# Fitting an antibody to a helical face of a DUF4911 protein

How does an antibody grip a surface where charged and greasy side chains lie side by side? Covering a hydrocarbon patch releases water, but burying a charge without a partner is costly. That is the problem posed by this largely helical site on a bacterial DUF4911 domain-containing protein.

Target sequence: MSPSHEKGTAFESSVIAIPPARIAEFKAIIESYDNLATLRTEDPRRHHLRLYFASDQKDTVNQLIESLRERFEIRRLL

Starting antibody Fv: VH: EVKLVESGGGLVQPGGSLKLSCATSGFAFRNHAMYWVRQNSEKRLEWVAFISASGSSTFYADIVKGRFTISRDNAKNTLYLQMSRLKSEDTAMYYCTRVKLQPIPDSKRFQLIEDWGQGTLVTVSA VL: DIQMTQTTSSLSASLGDRVTISCRASQDLLKWFNWYQQKPDGTVKLLIFYANSLESGVPSRFSGSGSGTDYSLTISNLEQEDIATYFCQQNYSFPWTFGGGTKLEIL

Backbone model:
Amino acid sequence: MSPSHEKGTAFESSVIAIPPARIAEFKAIIESYDNLATLRTEDPRRHHLRLYFASDQKDTVNQLIESLRERFEIRRLL
Amino acid sequence: EVKLVESGGGLVQPGGSLKLSCATSGFAFRNHAMYWVRQNSEKRLEWVAFISASGSSTFYADIVKGRFTISRDNAKNTLYLQMSRLKSEDTAMYYCTRVKLQPIPDSKRFQLIEDWGQGTLVTVSA
Amino acid sequence: DIQMTQTTSSLSASLGDRVTISCRASQDLLKWFNWYQQKPDGTVKLLIFYANSLESGVPSRFSGSGSGTDYSLTISNLEQEDIATYFCQQNYSFPWTFGGGTKLEIL
Repeated sequence: MSPSHEKGTAFESSVIAIPPARIAEFKAIIESYDNLATLRTEDPRRHHLRLYFASDQKDTVNQLIESLRERFEIRRLL
Repeated sequence: EVKLVESGGGLVQPGGSLKLSCATSGFAFRNHAMYWVRQNSEKRLEWVAFISASGSSTFYADIVKGRFTISRDNAKNTLYLQMSRLKSEDTAMYYCTRVKLQPIPDSKRFQLIEDWGQGTLVTVSA
Repeated sequence: DIQMTQTTSSLSASLGDRVTISCRASQDLLKWFNWYQQKPDGTVKLLIFYANSLESGVPSRFSGSGSGTDYSLTISNLEQEDIATYFCQQNYSFPWTFGGGTKLEIL
């Protein structure tokens, strides 16, 4: 099933890497806003995280990530 | 209109306990992280505790860790601070504060404390 | 923790003056820095966020500047209502910390 066939509200995801010491703070920031995004571990040994969000929240999520990018040394992987 | 109304302060002996409440209205409480900030007798502002919108993440200042518990009831739009083993150094005006995700230039979002309550006074004295 | 230093604890000025309040951080904040005003009755309000962005409803005579470790709040054309204590604050990392405050008095 292809994402191009979704109807109504769709989910998107990004995989990111953050220094391990900052993951708890980053998670708290993301979870500060109900229904914005959900954070899950993608690869616990590499400290890769997957960020899930609805398509209608994409701009807000991207704006938040850009604000945190340098501060948290965020690297977008997917 | 955003309102944050603290209550539950009072005079307590060292080693005692108090539970502070912050009744909120005028915004979707469940969508916002909240902070407790206190101002001591020397007028210094000290961050006390943070709780995420869902309540799933909490952080505490080192000086209160293990003694204070921040919690929220999103059905009642109320923030709480359970304080135990109180010390004279905990004497302060305790402010309930709302965290907001604010748009800023260059398509960015900025998390900040925007709204403050009027405070509730806690006095710890023998 | 990030230390926030306001070396001037008290400042006196006349109506109409221009004053500058300084704040130094113990590390680069990347402009994750804000100013708060506390009136004599204890009311606290956000003035400036993101170092130099003015909060809605704050008079344009207030302005913020700075980057890195050094930040300033400037109040032009002082008015009686500006009697307050001004606190800097960093929201770069938990725990979010405040400066010691600068109390402004008008002669």

Numbering runs sequentially along each chain. Antibody residues carry HC or LC, for heavy or light chain, and unmarked residues are the target's. All structures and binding changes here are computed, not measured. Each variant is compared with the template, the best design so far.

## 1. HC Phe110→Val and LC Tyr92→Phe

Do these swaps favour or disfavour complex formation? They are predicted to favour it, and the variant becomes the template.

LC Phe92 keeps tyrosine's packing and backbone hydrogen bond with Arg71 and adds a backbone bond to Arg22, so the hydroxyl seems dispensable. HC position 110 has no steady contact either way, though neighbouring HC Arg109 now reaches Thr60. Either swap could be responsible.

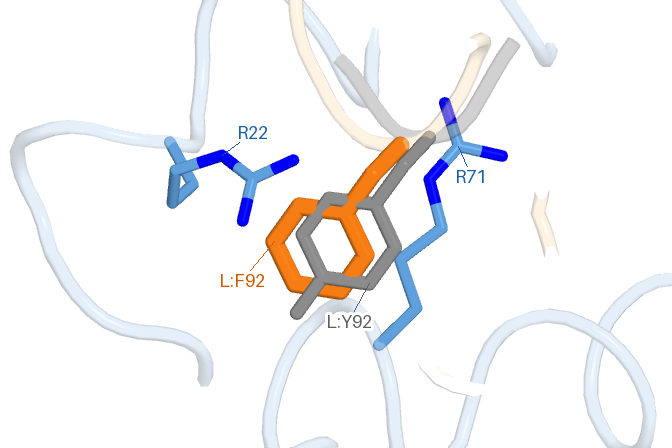
LC Tyr92→Phe beside Arg22 and Arg71, with the old side chain gray, the new one orange and target residues blue. Throughout, dashed lines are the polar contacts of just the one model drawn; the discussion ignores those that don't recur across predictions.

## 2. HC Ala33→Ile, HC Ser52→Leu and HC Ser107→Gly

What should we expect from these three? Modelled binding diminishes, so the template stays.

HC Ile33 rests on Ser32 as alanine did, and HC position 107 still only grazes Gln63. HC Leu52 adds Ala28 to its contact with Glu31, but HC Ser56 loses its hydrogen bond to Glu31 and HC Arg30 its salt bridge to Asp34. Extra bulk may disturb this polar edge.

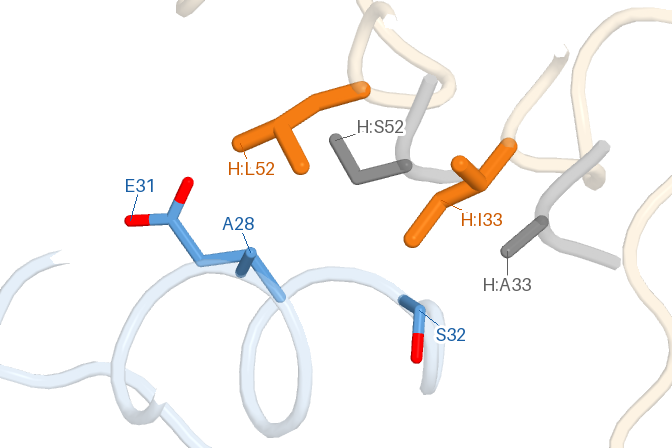
HC Ser52→Leu and HC Ala33→Ile near Ala28, Glu31 and Ser32.

## 3. HC Lys108→Arg and LC Ser93→Glu

What is the verdict on this pair? Unfavourable: predicted binding weakens, and neither swap is kept.

HC Arg108 lies against Glu66 and Ser67 just as lysine did. LC Glu93, like serine, only brushes Arg22, Glu25 and Arg71. The contacts do not explain the loss.

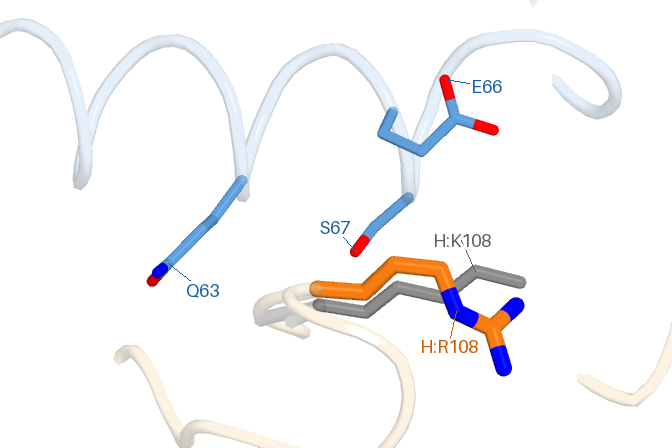
HC Lys108→Arg beside Gln63, Glu66 and Ser67.

## 4. HC Arg109→Leu and LC Leu30→Tyr

Does this variant outperform the template? No, it is predicted to underperform and is set aside.

HC Leu109 keeps the backbone bond to Ser67 and touches Gln63 and Leu64, but gives up arginine's reach to Thr60 and hydrogen bond to Gln63. LC Tyr30 loses leucine's contact with Glu70, and LC Trp32 leaves Ser67. Poorer fit at either position could account for the result.

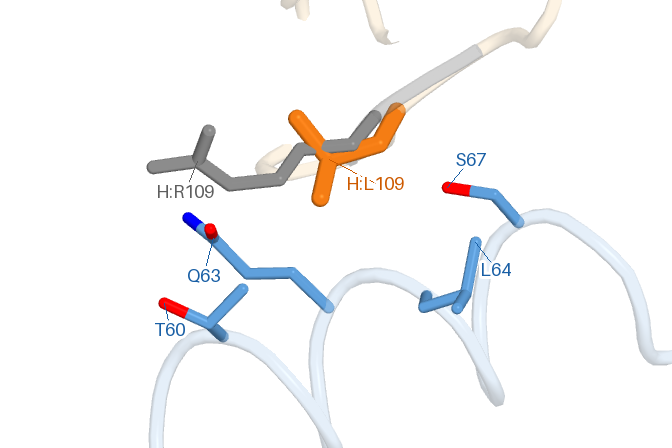
HC Arg109→Leu among Thr60, Gln63, Leu64 and Ser67.

## 5. HC Ser107→Tyr and LC Ser93→His

Would these swaps make the antibody bind any differently? Essentially no, by prediction, and the template stands.

Both serines hardly touch the target. HC Tyr107 hydrogen-bonds to Asp59 and leans on Asn62 and Gln63, while LC His93 hydrogen-bonds to Arg22 and Glu25. Why no gain? Perhaps these bonds merely replace ones made with water.

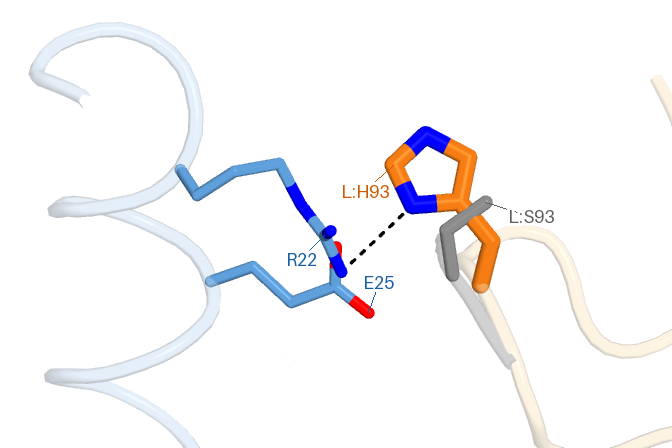
LC Ser93→His beside Arg22 and Glu25.

## 6. HC Phe50→Leu and LC Phe94→Lys

Does the antibody become less sticky with this pair? Yes, far less in the prediction, and both swaps are dropped.

In the template, HC Phe50 covers Ala28, while LC Phe94 lies on Glu25 and bonds to it through the backbone. The variant has no reliable modelled pose, so its contacts cannot be read. Removing both rings plausibly takes away a broad supporting surface.

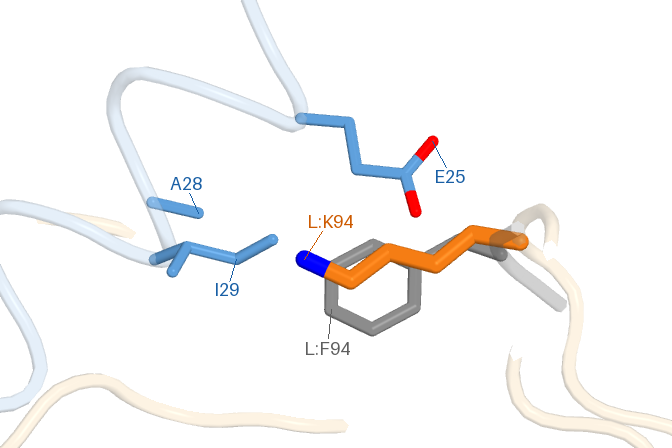
LC Phe94→Lys near Glu25, Ala28 and Ile29, with the variant laid onto the template's pose.

## 7. HC Asn31→Ser and HC Leu101→Pro

Is complex formation helped or hindered here? The prediction says helped, and this is the new template.

HC Ser31 hydrogen-bonds to Asp34, which asparagine only skirted. HC Pro101 gives up leucine's contact with Tyr33, and HC Ile104 takes it over. The pose shifts, bringing HC Ser52 into a hydrogen bond with Glu31 and breaking HC Arg30's salt bridge. The benefit may lie in the whole rearrangement.

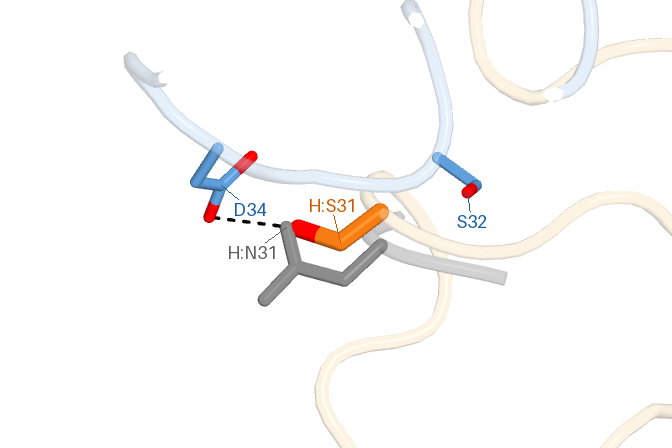
HC Asn31→Ser near Ser32 and Asp34, with the old binder laid onto the new pose.

## 8. HC Gln111→Met and LC Trp32→Asp

What effect should these have on binding? A large loss is predicted, and the template is unchanged.

HC Gln111 touches Ile29 and hydrogen-bonds to Arg71, while LC Trp32 spreads over Leu68 and Arg71. The variant finds no dependable pose. A small charged aspartate is probably a poor substitute for an indole against leucine, though the methionine may contribute too.

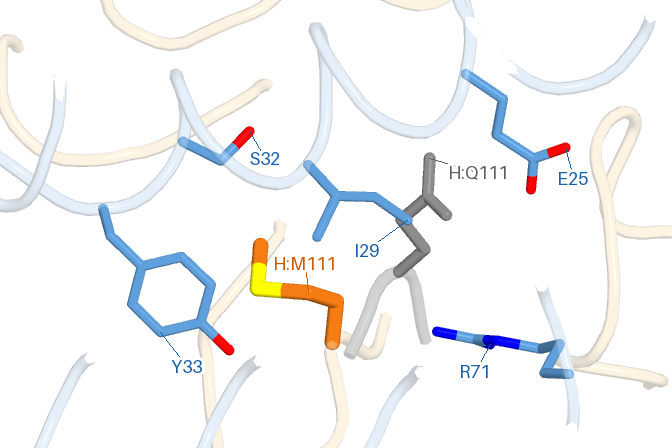
HC Gln111→Met amid Glu25, Ile29, Ser32, Tyr33 and Arg71.

## 9. LC Leu30→Ser and LC Phe94→Met

How should we judge these two? Unfavourably: computed binding is weaker, so we keep the template.

LC Ser30 replaces packing on Glu70 with a hydrogen bond. LC Met94 preserves phenylalanine's contacts with Glu25, yet HC Ser52 loses hold of Ala28 and Glu31. The new bond may not repay the lost hydrocarbon surface.

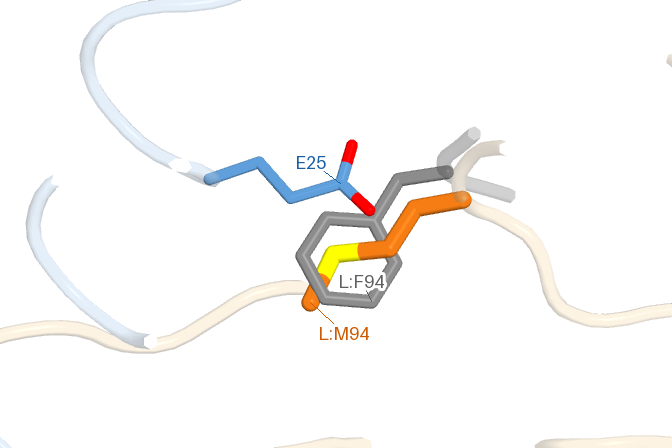
LC Phe94→Met beside Glu25.

## 10. LC Leu30→Asn and LC Ser93→Arg

Is it fair to say this variant beats the template? No, it is predicted to fall far short and is discarded.

LC Asn30 also trades packing on Glu70 for a hydrogen bond. LC Arg93 presses against Arg22, which serine scarcely met, so like charges may repel. Elsewhere, HC Ser31 loses its bond to Asp34.

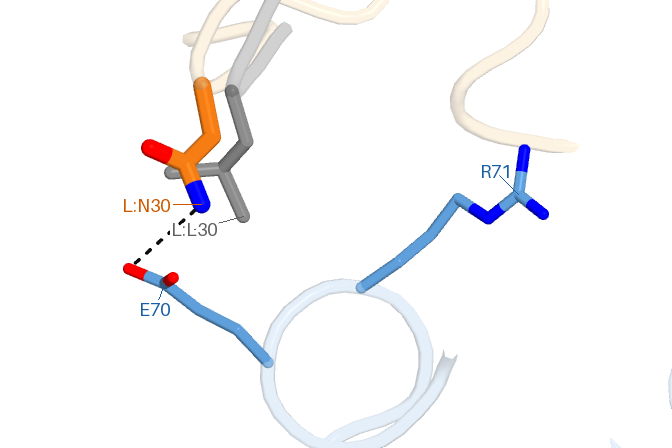
LC Leu30→Asn near Glu70 and Arg71.

## 11. HC Ala53→Pro and LC Trp96→Arg

Would binding differ with these swaps? Yes, it is modelled as stronger, and both enter the template.

LC Trp96 only skims Glu25, whereas arginine forms a salt bridge with it, despite sitting near positive Arg71. HC Pro53 loses alanine's faint touch on Glu31. HC Gln102 settles on Ser32 and Tyr33, while HC Ser31 and HC Ser52 lose their hydrogen bonds. The salt bridge is a likely contributor, but it is not tested alone.

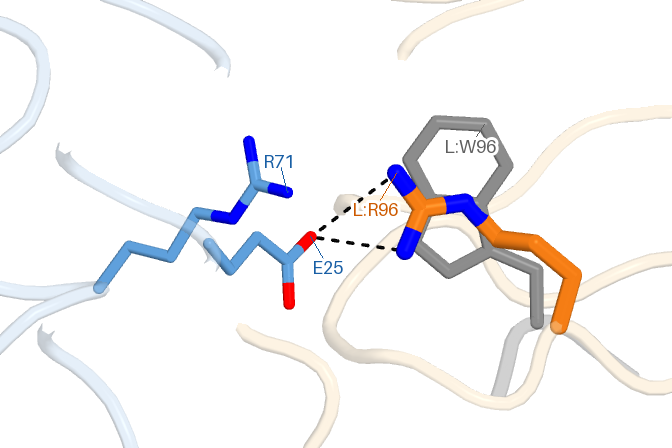
LC Trp96→Arg near Glu25 and Arg71.

## 12. HC Lys108→Ile, HC Arg109→Met and HC Gln111→Leu

Do these three make the antibody less sticky? No, it is predicted to be stickier, and all are carried forward.

By now the old polar side chains make little or no steady contact. In a shifted pose, HC Ile108 meets Ser67 and HC Leu111 covers Ile29, Ser32 and Tyr33. HC Met109 spans Tyr33, Thr60, Gln63 and Leu64, with a backbone bond to Ser67. HC Ser31 and HC Ser52 regain their hydrogen bonds.

Nonpolar side chains seem to suit this patch. Yet variants with HC Leu109 or HC Met111 fared worse, so shape, pose and accompanying swaps probably matter too.

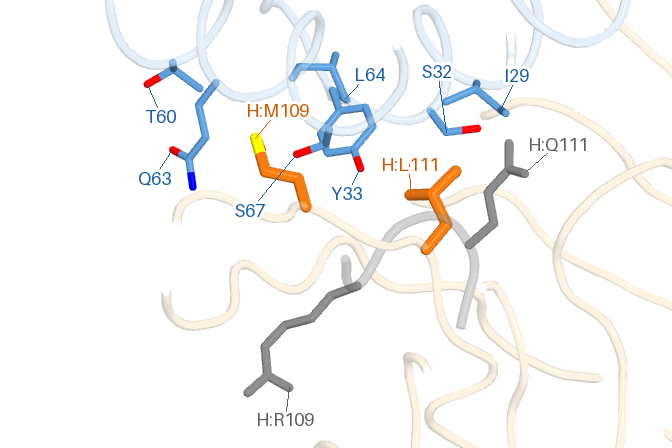
HC Arg109→Met and HC Gln111→Leu against Ile29, Ser32, Tyr33, Thr60, Gln63, Leu64 and Ser67, with the old binder laid onto the new pose.

## 13. HC Phe50→Met, HC Pro101→Phe and HC Ile104→Val

Does this trio favour the complex? It is predicted to disfavour it, and the template remains.

HC position 50 still touches Ala28, position 101 now meets Tyr33 with either residue, and position 104 stays clear. The losses are indirect: HC Phe59 leaves Ala28, and HC Ser52 no longer hydrogen-bonds to Glu31. The ring of HC Phe50 may help hold those neighbours in place.

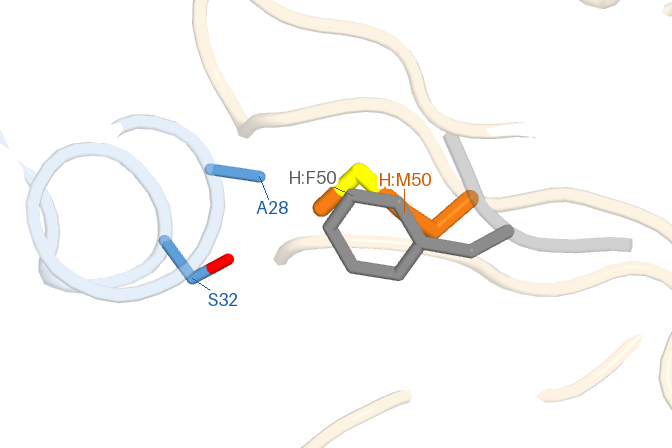
HC Phe50→Met near Ala28 and Ser32.

## 14. HC Pro103→Thr and LC Asn91→Asp

What do we expect of this pair? Enhanced binding is predicted, making it the template.

HC Thr103 brushes Gln63, where proline had no steady contact, and HC Val110 gains a backbone bond to Tyr33 as HC Ser107 disengages. LC Asp91 keeps asparagine's backbone bond to Arg71. Its charge might ease the closeness of Arg71 and LC Arg96, but the contacts leave the cause open.

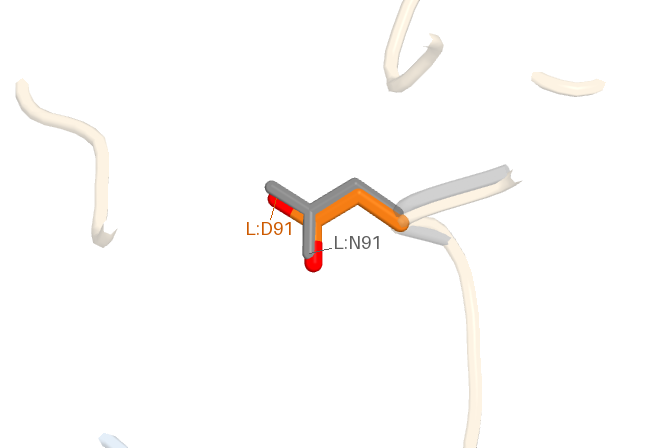
LC Asn91→Asp, with no target residue close enough to be drawn.

## 15. HC Ser52→Thr and HC Gln102→Gly

And the verdict on these? Strongly unfavourable: predicted binding is much weaker, and neither is kept.

HC Thr52 touches Ala28 but loses serine's hydrogen bond to Glu31. HC Gly102 makes a backbone bond to Ser32 that glutamine lacked, yet HC Ser31 releases Asp34 and HC Pro101 leaves Tyr33. Added bulk at HC position 52, a looser loop, or both may be to blame.

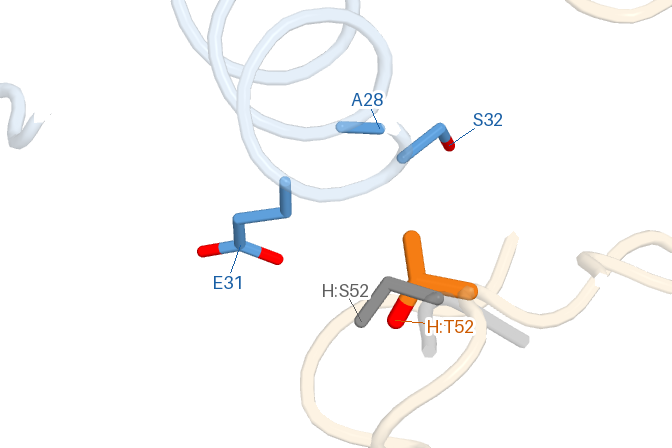
HC Ser52→Thr near Ala28, Glu31 and Ser32.

## What does this target want?

The best design is variant 14, predicted to bind far better than the start, with a confidently modelled interface.

Its sequence: VH: EVKLVESGGGLVQPGGSLKLSCATSGFAFRSHAMYWVRQNSEKRLEWVAFISPSGSSTFYADIVKGRFTISRDNAKNTLYLQMSRLKSEDTAMYYCTRVKPQTIPDSIMVLLIEDWGQGTLVTVSA VL: DIQMTQTTSSLSASLGDRVTISCRASQDLLKWFNWYQQKPDGTVKLLIFYANSLESGVPSRFSGSGSGTDYSLTISNLEQEDIATYFCQQDFSFPRTFGGGTKLEIL

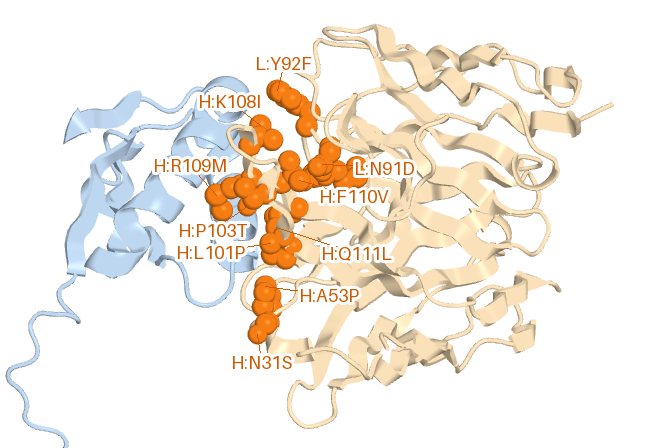
The final complex, with the target pale blue, the binder pale orange and side chains that differ from the start as orange spheres.

Because the swaps always come in groups, individual preferences are inferences. The predictions favour a nonpolar centre, with HC Ile108, Met109 and Leu111 covering the patch around Ile29, Tyr33, Leu64 and Ser67. They favour aromatic rings around it: HC Phe50 and Phe59 on Ala28, LC Phe94 on Glu25, and LC Trp32 and Phe92 on Arg71. LC Leu30 supplies packing against Glu70.

For the acidic residues, the predictions favour small hydroxyl side chains, HC Ser31 at Asp34 and HC Ser52, Ser56 and Ser57 at Glu31, along with LC Arg96 opposite Glu25. Backbone bonds from LC positions 91 and 92 hold Arg71.

What should be avoided? The predictions count against removing the rings at HC position 50 or LC positions 32 and 94, enlarging HC Ser52, replacing LC Leu30 with a polar residue, or charging LC position 93. Nor do they reliably reward extra hydrogen bonds, especially those bought at the expense of packing.